Reshaping a nanobody against a Flavobacteriaceae carrier domain-containing protein

The target, a carrier domain-containing protein from Flavobacteriaceae: MEITEKNLKEILKKSYHGDLDEIEMTSELSQIVDSLDMLDFYMHLEETYEIQIPDEDVDKLKTFQDVKQYIEEKLN

The starting binder, a 122-residue nanobody: QVQLQESGGGLVQAGGSLRLSCAASGRTSSIKVMGWFRQAPGKEREFVAAVVSSWGFTYNADSVKGRFTISRDNAKNTVSLQMNSLKPEDTAVYYCAADDSPRRLVEGAEYWGQGTQVTVSS

A model of the two together, with the target as the first chain:
């Protein structure tokens, strides 16, 4: 399964209502998305990919690129 | 269709600790976030803490950060709030709440308990 920028944006927009075109794979999400929408995003990542993201790993997930890499590692 | 029941409230001296619990029953499969609010006399209900998955993404209001710890036991559909270093300002009715998203919980949860009184004396 390939995790794309488009897939991650589809998940994020379930809670985030701002301009998705401002977000690139290397954008620092905390500068753009507030903490409640980020929590919702992590919850939807867990549901979509059927994985668990421990609270201790959340600090590693600063960009879409970090998220893609993390989930791909979990799914292998 | 979800029922929430709080327990653990009471009277405690400043600096002390209490542990609140909330049990969920009914159609709990739609519950993805559980949390706590509180309401002091003459004030609006305010968010305290929430937990957003079985493995413990948590979110705390600034006023209780470092003093209160929320946890969830998914096997029993319960959430607990460990309250340490209590201050008279923490005196309030504490309510359990539940919803299917973090923002909905914080902004207006669908399910609420009846509340449990916490009184912190100086």
């Amino acid at each position: 399964m390939e995790i794309t920028e488009k897939n991650l944006k589809e998940i994020l927009k379930k809670s985030y209502h701002g301009d998705l075109d401002e977000i690139e794979m290397t954008s620092e999400l905390s500068q753009i998305v507030d903490s409640l929408d980020m929590l919702d995003f992590y919850m939807h990542l867990e549901e979509t990919y059927e994985i668990q993201i421990p609270d201790e790993d959340v600090d590693k997930l600063k960009t879409f690129q970090d998220v893609k890499q993390y989930i791909e590692e979990k799914l292998n | 269709q979800v029922q929430l029941q709080e327990s653990g409230g009471g009277l405690v001296q400043a600096g002390g600790s209490l542990r609140l619990s909330c049990a969920a029953s009914g159609r709990t499969s739609s519950i993805k976030v559980m949390g706590w609010f509180r309401q002091a006399p003459g004030k609006e209900r305010e968010f305290v803490a929430a937990v957003v998955s079985s493995w413990g993404f948590t979110y705390n209001a600034d006023s209780v950060k470092g003093r209160f710890t929320i946890s969830r036991d998914n096997a029993k559909n319960t959430v607990s709030l460990q309250m340490n270093s209590l201050k008279p300002e923490d005196t309030a009715v504490y309510y359990c709440a539940a919803d299917d998203s973090p923002r909905r919980l914080v902004e207006g949860a669908e399910y609420w308990g009846q509340g449990t009184q916490v009184t912190v004396s100086s």

Residues are numbered sequentially along each chain, not by an antibody scheme. The target site was mostly helical, with hydrophobic Leu36, Leu39, Tyr42 and Met43 set among acidic Asp34, Asp37, Asp40, Glu46, Glu47 and Asp55. The nanobody reached it through Lys32 in CDR1, Trp55, Phe57 and Tyr59 in CDR2, and Pro102, Arg103 and Val106 in CDR3. Every structure and binding effect here was computed, and none was measured in a laboratory. Each round made substitutions in the template, the best design up to that point.

1. D100Y, S101D and R103Q, all in CDR3, were predicted to diminish binding. Arg103 had formed salt bridges with target Asp34 and Asp37, while Asp100 and Ser101 only grazed the target. The variant could not be placed reliably. Removing a positive charge and setting an aspartate near target Asp40 may both have suited this acidic patch poorly.

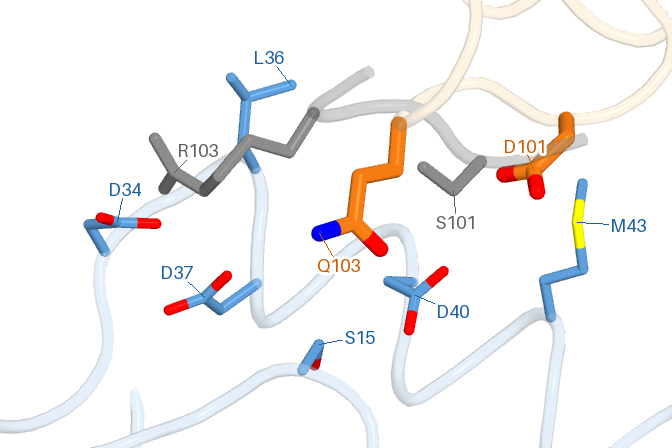
R103Q and S101D near target Asp34, Asp37 and Asp40, with old side chains gray, new ones orange and target residues blue. The close-ups each come from a single predicted structure, whose polar contacts are dashed; the description keeps to bonds found in a majority of the models.

2. With F57Y and S101L, predicted affinity fell. Phe57 had rested against target Leu39, Tyr42, Ile53 and Val58, a hydrophobic surface where an added hydroxyl might be awkward. The variant's binding geometry was uncertain, however, and the leucine could equally have been responsible.

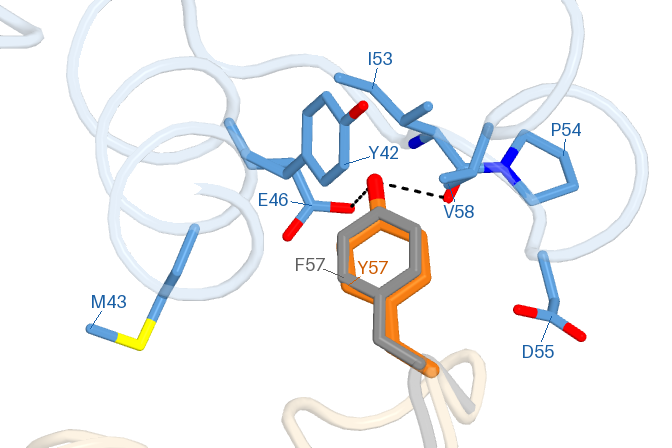
F57Y beside target Tyr42, Glu46, Ile53 and Val58.

3. The combination of K32F, G56A and Y59F was computed to be unfavorable. Lys32 had paired with target Glu47, Gly56 had brushed target Asp55, and Tyr59 had covered target Leu36 and Leu39. No trustworthy complex emerged. Phenylalanine cannot form the lysine's salt bridge, which offered one possible explanation.

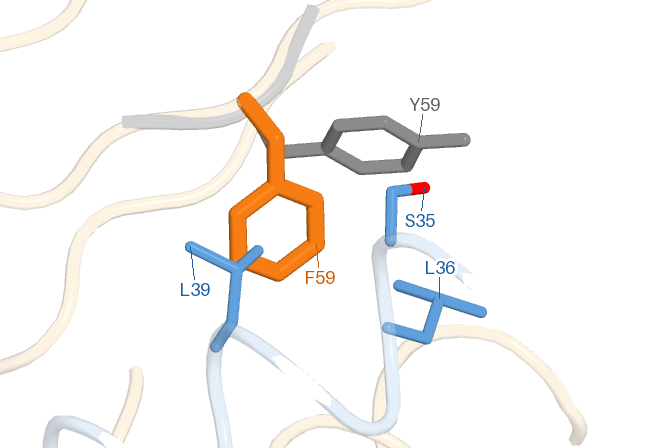
Y59F near target Ser35, Leu36 and Leu39, with the variant laid onto the earlier design's pose.

4. F57I, alone in CDR2, was predicted to boost binding. Isoleucine kept the ring's contacts with target Tyr42, Ile53 and Val58 but gave up Leu39, Glu46 and Asp55. Meanwhile the backbone of binder Thr58 gained a hydrogen bond to target Asp55, suggesting that the smaller side chain let the loop settle better. This variant became the template.

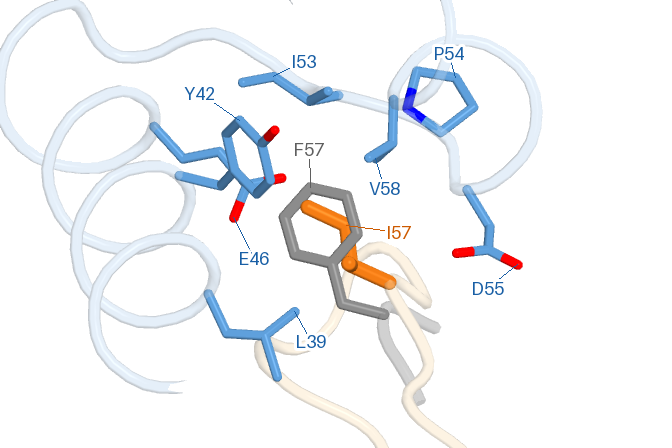
F57I among target Leu39, Tyr42, Ile53, Asp55 and Val58.

5. The modelled interaction got much weaker with W55S and S101M. Trp55 had leaned on target Glu46 and Gln52, and Ser101 had lain at the edge of target Asp40. With no dependable model of the new complex, the contacts could not explain the drop or assign it to either substitution.

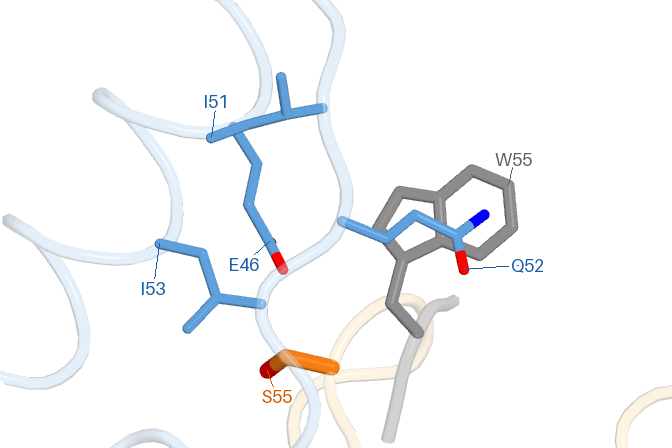
W55S near target Glu46, Ile51, Gln52 and Ile53.

6. W55G and I57R lowered predicted affinity. The pair removed the tryptophan's contacts and put a charge where Ile57 had met target Tyr42, Ile53 and Val58. Arginine seemed a poor match for that hydrophobic patch, although this remained an inference because the variant's position was unresolved.

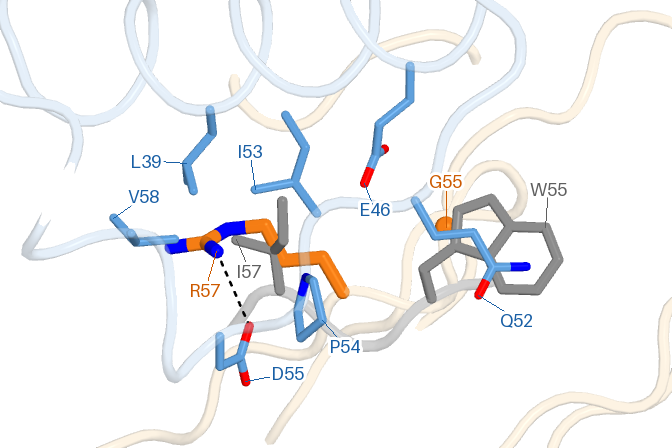
I57R and W55G near target Glu46, Gln52, Ile53 and Val58.

7. V106S by itself was predicted to diminish binding sharply. Val106, in CDR3, had touched only target Leu36, yet with serine there the nanobody found no convincing placement. A small polar side chain presumably could not shield that leucine from water as valine had.

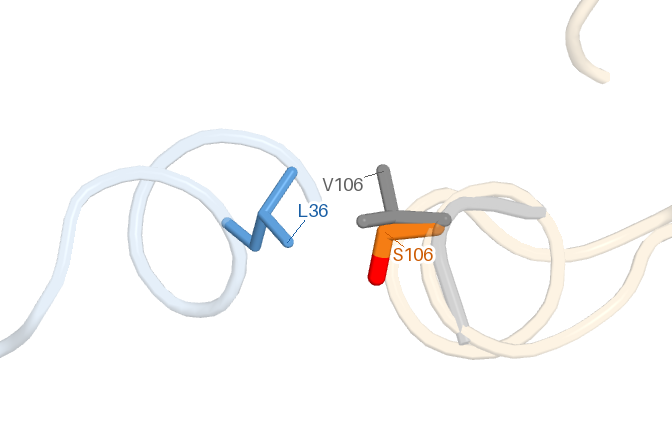
V106S next to target Leu36.

8. R103H with V106G made the modelled interaction weaker. His103 hydrogen-bonded to target Asp37 and the backbone of target Ser15, but the arginine's salt bridges were gone. Gly106 scarcely reached target Leu36, and binder Tyr59 lost that leucine too. New contacts, including binder Phe47 against target Leu36 and binder Ser101 bonding to target Asp40, apparently did not compensate.

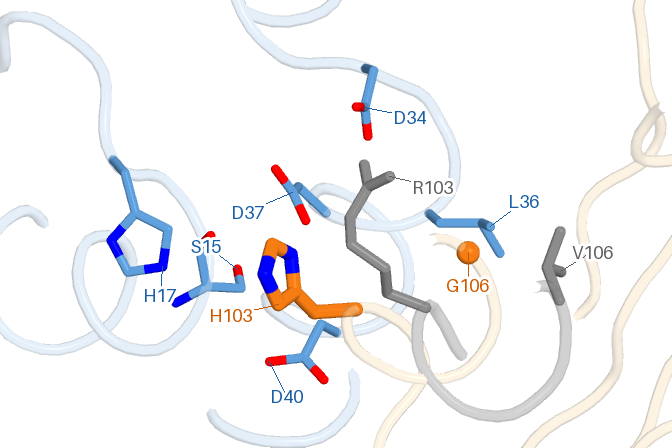
R103H and V106G near target Ser15, Asp34, Leu36, Asp37 and Asp40.

9. Predicted affinity fell steeply with W55T and Y59T. Both replaced a CDR2 aromatic with a short side chain, and no reliable arrangement was found. Besides the tryptophan's contacts, this put at risk Tyr59's hydrogen bond to target Ser35 and its cover over target Leu36 and Leu39, which threonine was probably too small to supply.

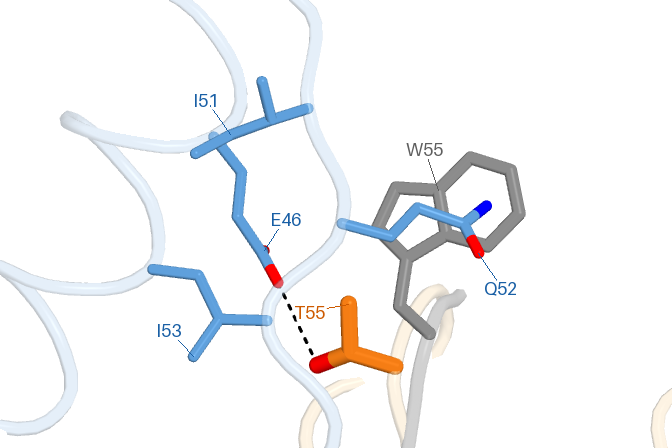
W55T beside target Glu46, Ile51, Gln52 and Ile53.

10. W55Y and P102I were computed to be favorable. Tyr55 kept target Gln52 but let go of Glu46. Ile102 retained the proline's contacts with target Leu39 and Asp40 and added Leu36. The backbones of binder Ile102 and Arg103 now hydrogen-bonded to target Asp40, though binder Tyr59 lost its bond to target Ser35. Proline has no backbone NH to donate, so replacing it plausibly helped. Both substitutions were carried forward.

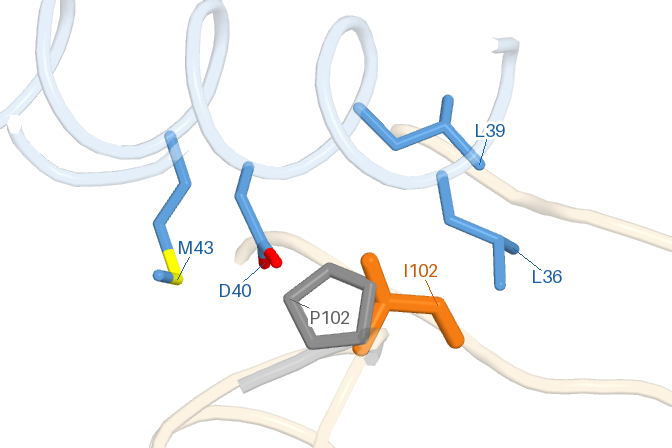
P102I against target Leu36, Leu39, Asp40 and Met43.

11. With Y55G, D100S and S101M, the modelled interaction got stronger. Met101 lay against target Ser15 and Asp40, Ser100 still only skimmed target Met43, and Gly55 had no stable contact. Binder Val33 reached target Met43, binder Ser54 hydrogen-bonded to target Glu46, and binder Gly56 made a backbone bond with target Asp55, while Ile57 and Ile102 shed some packing. All three substitutions entered the template. Gly55 and Met101 had appeared in rounds 6 and 5, so their value seemed to depend on the surrounding residues.

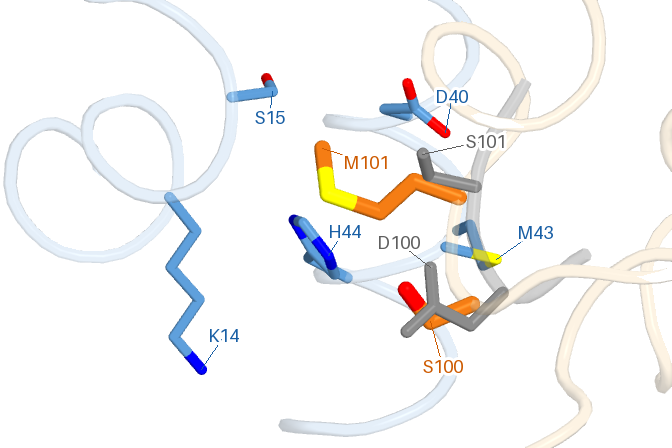
S101M and D100S near target Lys14, Ser15, Asp40, Met43 and His44.

12. S54L, T58S and I102P were computed to be strongly unfavorable. Leu54 traded the serine's hydrogen bond to target Glu46 for packing against Glu46 and Glu47, whereas Ser58 preserved the threonine's bonds to target Asp55. Pro102 touched more of the target but lost the backbone bond to Asp40. The hydrogen bonds lost at positions 54 and 102 probably mattered more than the added packing.

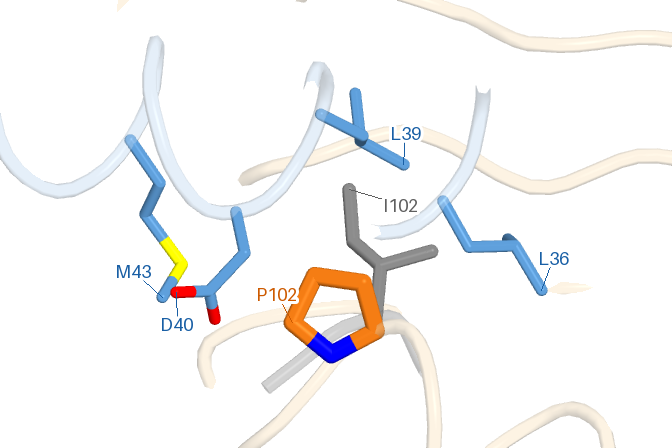
I102P beside target Leu36, Leu39, Asp40 and Met43.

13. S29D and S53W left predicted affinity essentially unchanged. Neither position held a steady contact before or after. Elsewhere, gains such as a backbone bond from binder Gly55 to target Glu46 came with losses, including binder Val33 against target Met43 and binder Ile57 against target Leu39. The template stayed as it was.

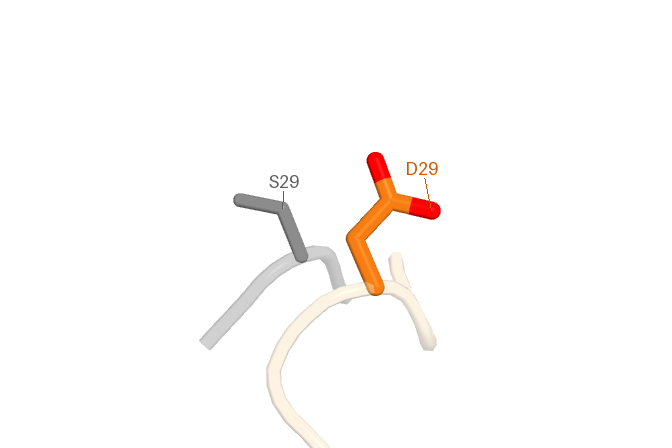
S29D, with no target residue close enough to be drawn.

14. V52W and R103H were predicted to diminish binding greatly. Val52, in CDR2, had sat against target Met43, where tryptophan may have been too bulky. Histidine, mostly uncharged at neutral pH, was again an unlikely stand-in for arginine beside target Asp34 and Asp37. The structure was too uncertain to separate these possibilities.

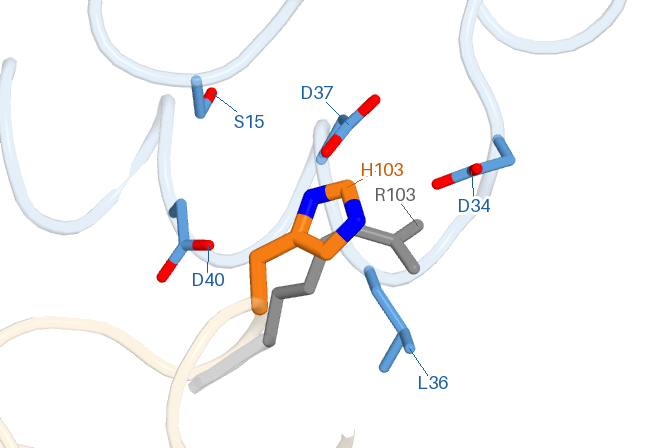
R103H near target Asp34, Leu36, Asp37 and Asp40.

15. Predicted affinity rose with I31T and S53W. Neither position touched the target steadily, before or after, so the effect was probably indirect. Binder Gly55 gained a backbone bond to target Glu46, and binder Ile57 and Thr58 settled against target Val58 and Asp55, while Gly56 lost its backbone bond. Round 13 had shown the same shifts, but this time Val33 and Ile57 gave up no packing. Both substitutions joined the template.

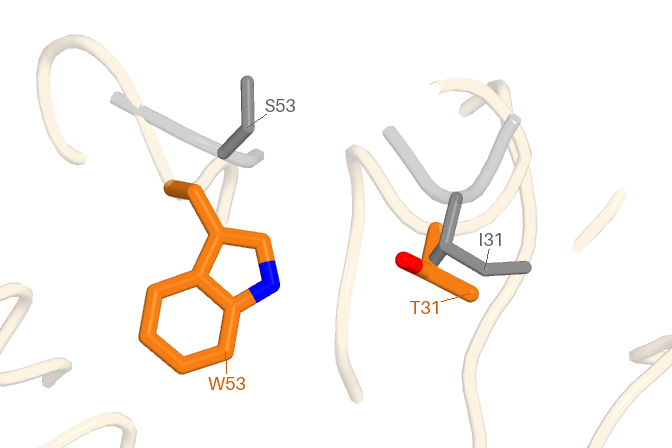
I31T and S53W, with no target residue near enough to be shown.

16. S54N, Y59F and R103A made the modelled interaction far weaker. Phe59 covered target Leu36 and Leu39 as tyrosine had. Asn54, however, lost the hydrogen bond to target Glu46, as did neighboring Gly55. Ala103 kept only the backbone bond to target Asp40, forfeiting the salt bridges and the contact with target Leu36. These polar losses looked the likelier cause.

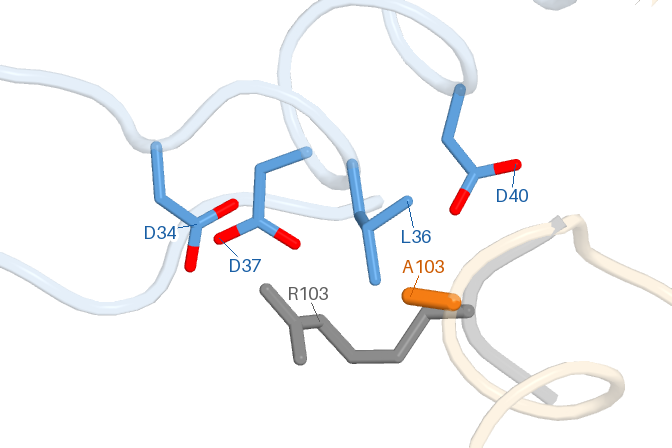
R103A beside target Asp34, Leu36, Asp37 and Asp40.

17. With S54D, I102L and V106I, predicted affinity dropped a long way. The CDR3 changes looked mild: Leu102 kept the backbone bond to target Asp40 and widened its packing, and Ile106 still met target Leu36. But Asp54 and Gly55 no longer hydrogen-bonded to target Glu46. Repulsion between the two carboxylates was a reasonable suspect, though the substitution was not tested alone.

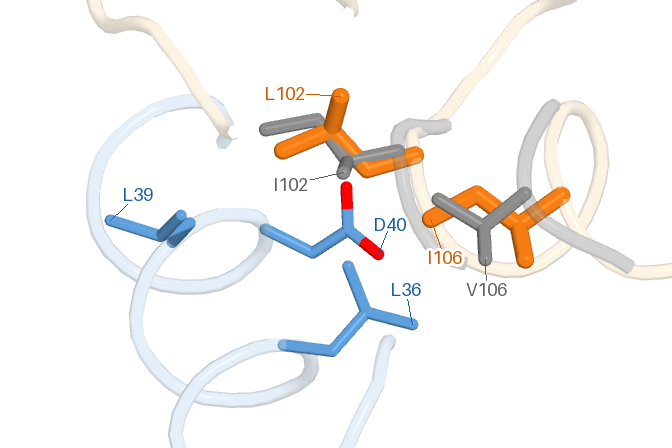
I102L and V106I against target Leu36, Leu39 and Asp40.

18. V52T and G56A were computed to be unfavorable. Thr52 met target Met43 as valine had, and Ala56 lightly brushed several target residues where glycine had grazed only Asp55. Binder Trp53 came against target Met43, Glu46 and Glu47, but binder Lys32 lost Met43, Gly55 its bond to Glu46, and Ile57 its contact with Val58. The extra methyl group may have nudged the loop out of position.

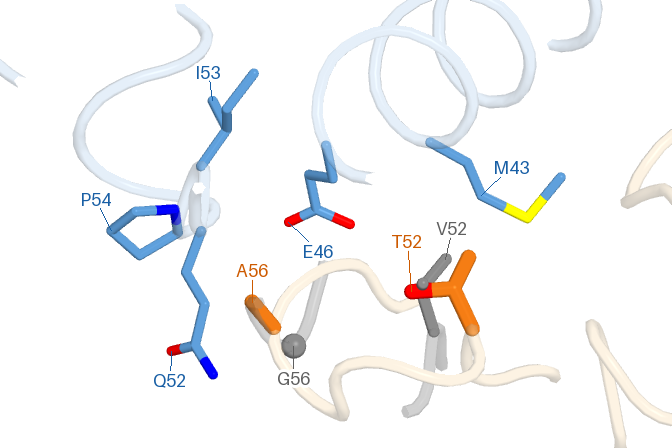
V52T and G56A near target Met43, Glu46, Gln52, Ile53 and Pro54.

The best design overall came from round 15 and carried I31T, S53W, W55G, F57I, D100S, S101M and P102I. Its interface was modelled with confidence, and it was predicted to bind far more strongly than the starting nanobody.

Its sequence: QVQLQESGGGLVQAGGSLRLSCAASGRTSSTKVMGWFRQAPGKEREFVAAVVWSGGITYNADSVKGRFTISRDNAKNTVSLQMNSLKPEDTAVYYCAADSMIRRLVEGAEYWGQGTQVTVSS

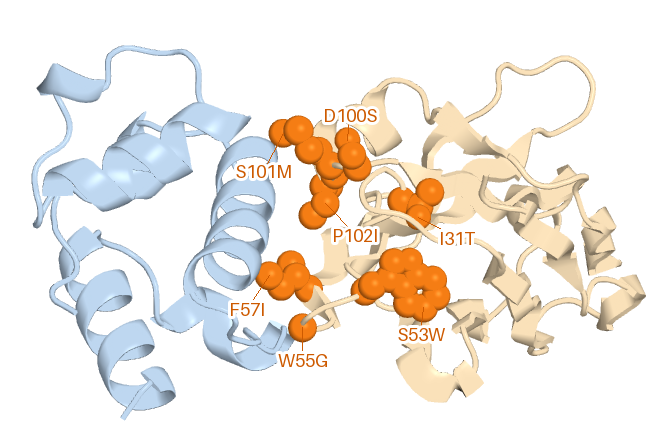
The whole final complex, with the target pale blue, the binder pale orange and the side chains that differ from the start as orange spheres.

The predictions favored a binder that covered this target's hydrophobic residues and supplied partners for the acids around them. Binder Ile57 suited target Leu39, Tyr42 and Val58, while binder Tyr59 and Val106 covered target Leu36. Binder Val33, Val52 and Met101 gathered around target Met43. The clearest evidence came from single substitutions, which favored isoleucine over phenylalanine at position 57 and valine over serine at 106.

On the polar side, the favored design paired Arg103 with target Asp34 and Asp37, and Lys32 with target Glu47. Ser54 and the Gly55 backbone bonded to target Glu46, Thr58 to target Asp55, and the backbones of Ile102 and Arg103 to target Asp40. Although these changes were tested only in combinations, the predictions argued against removing either positive charge, replacing Ser54, enlarging Gly56, restoring proline at 102, or placing a charge at 57 or bulk at 52.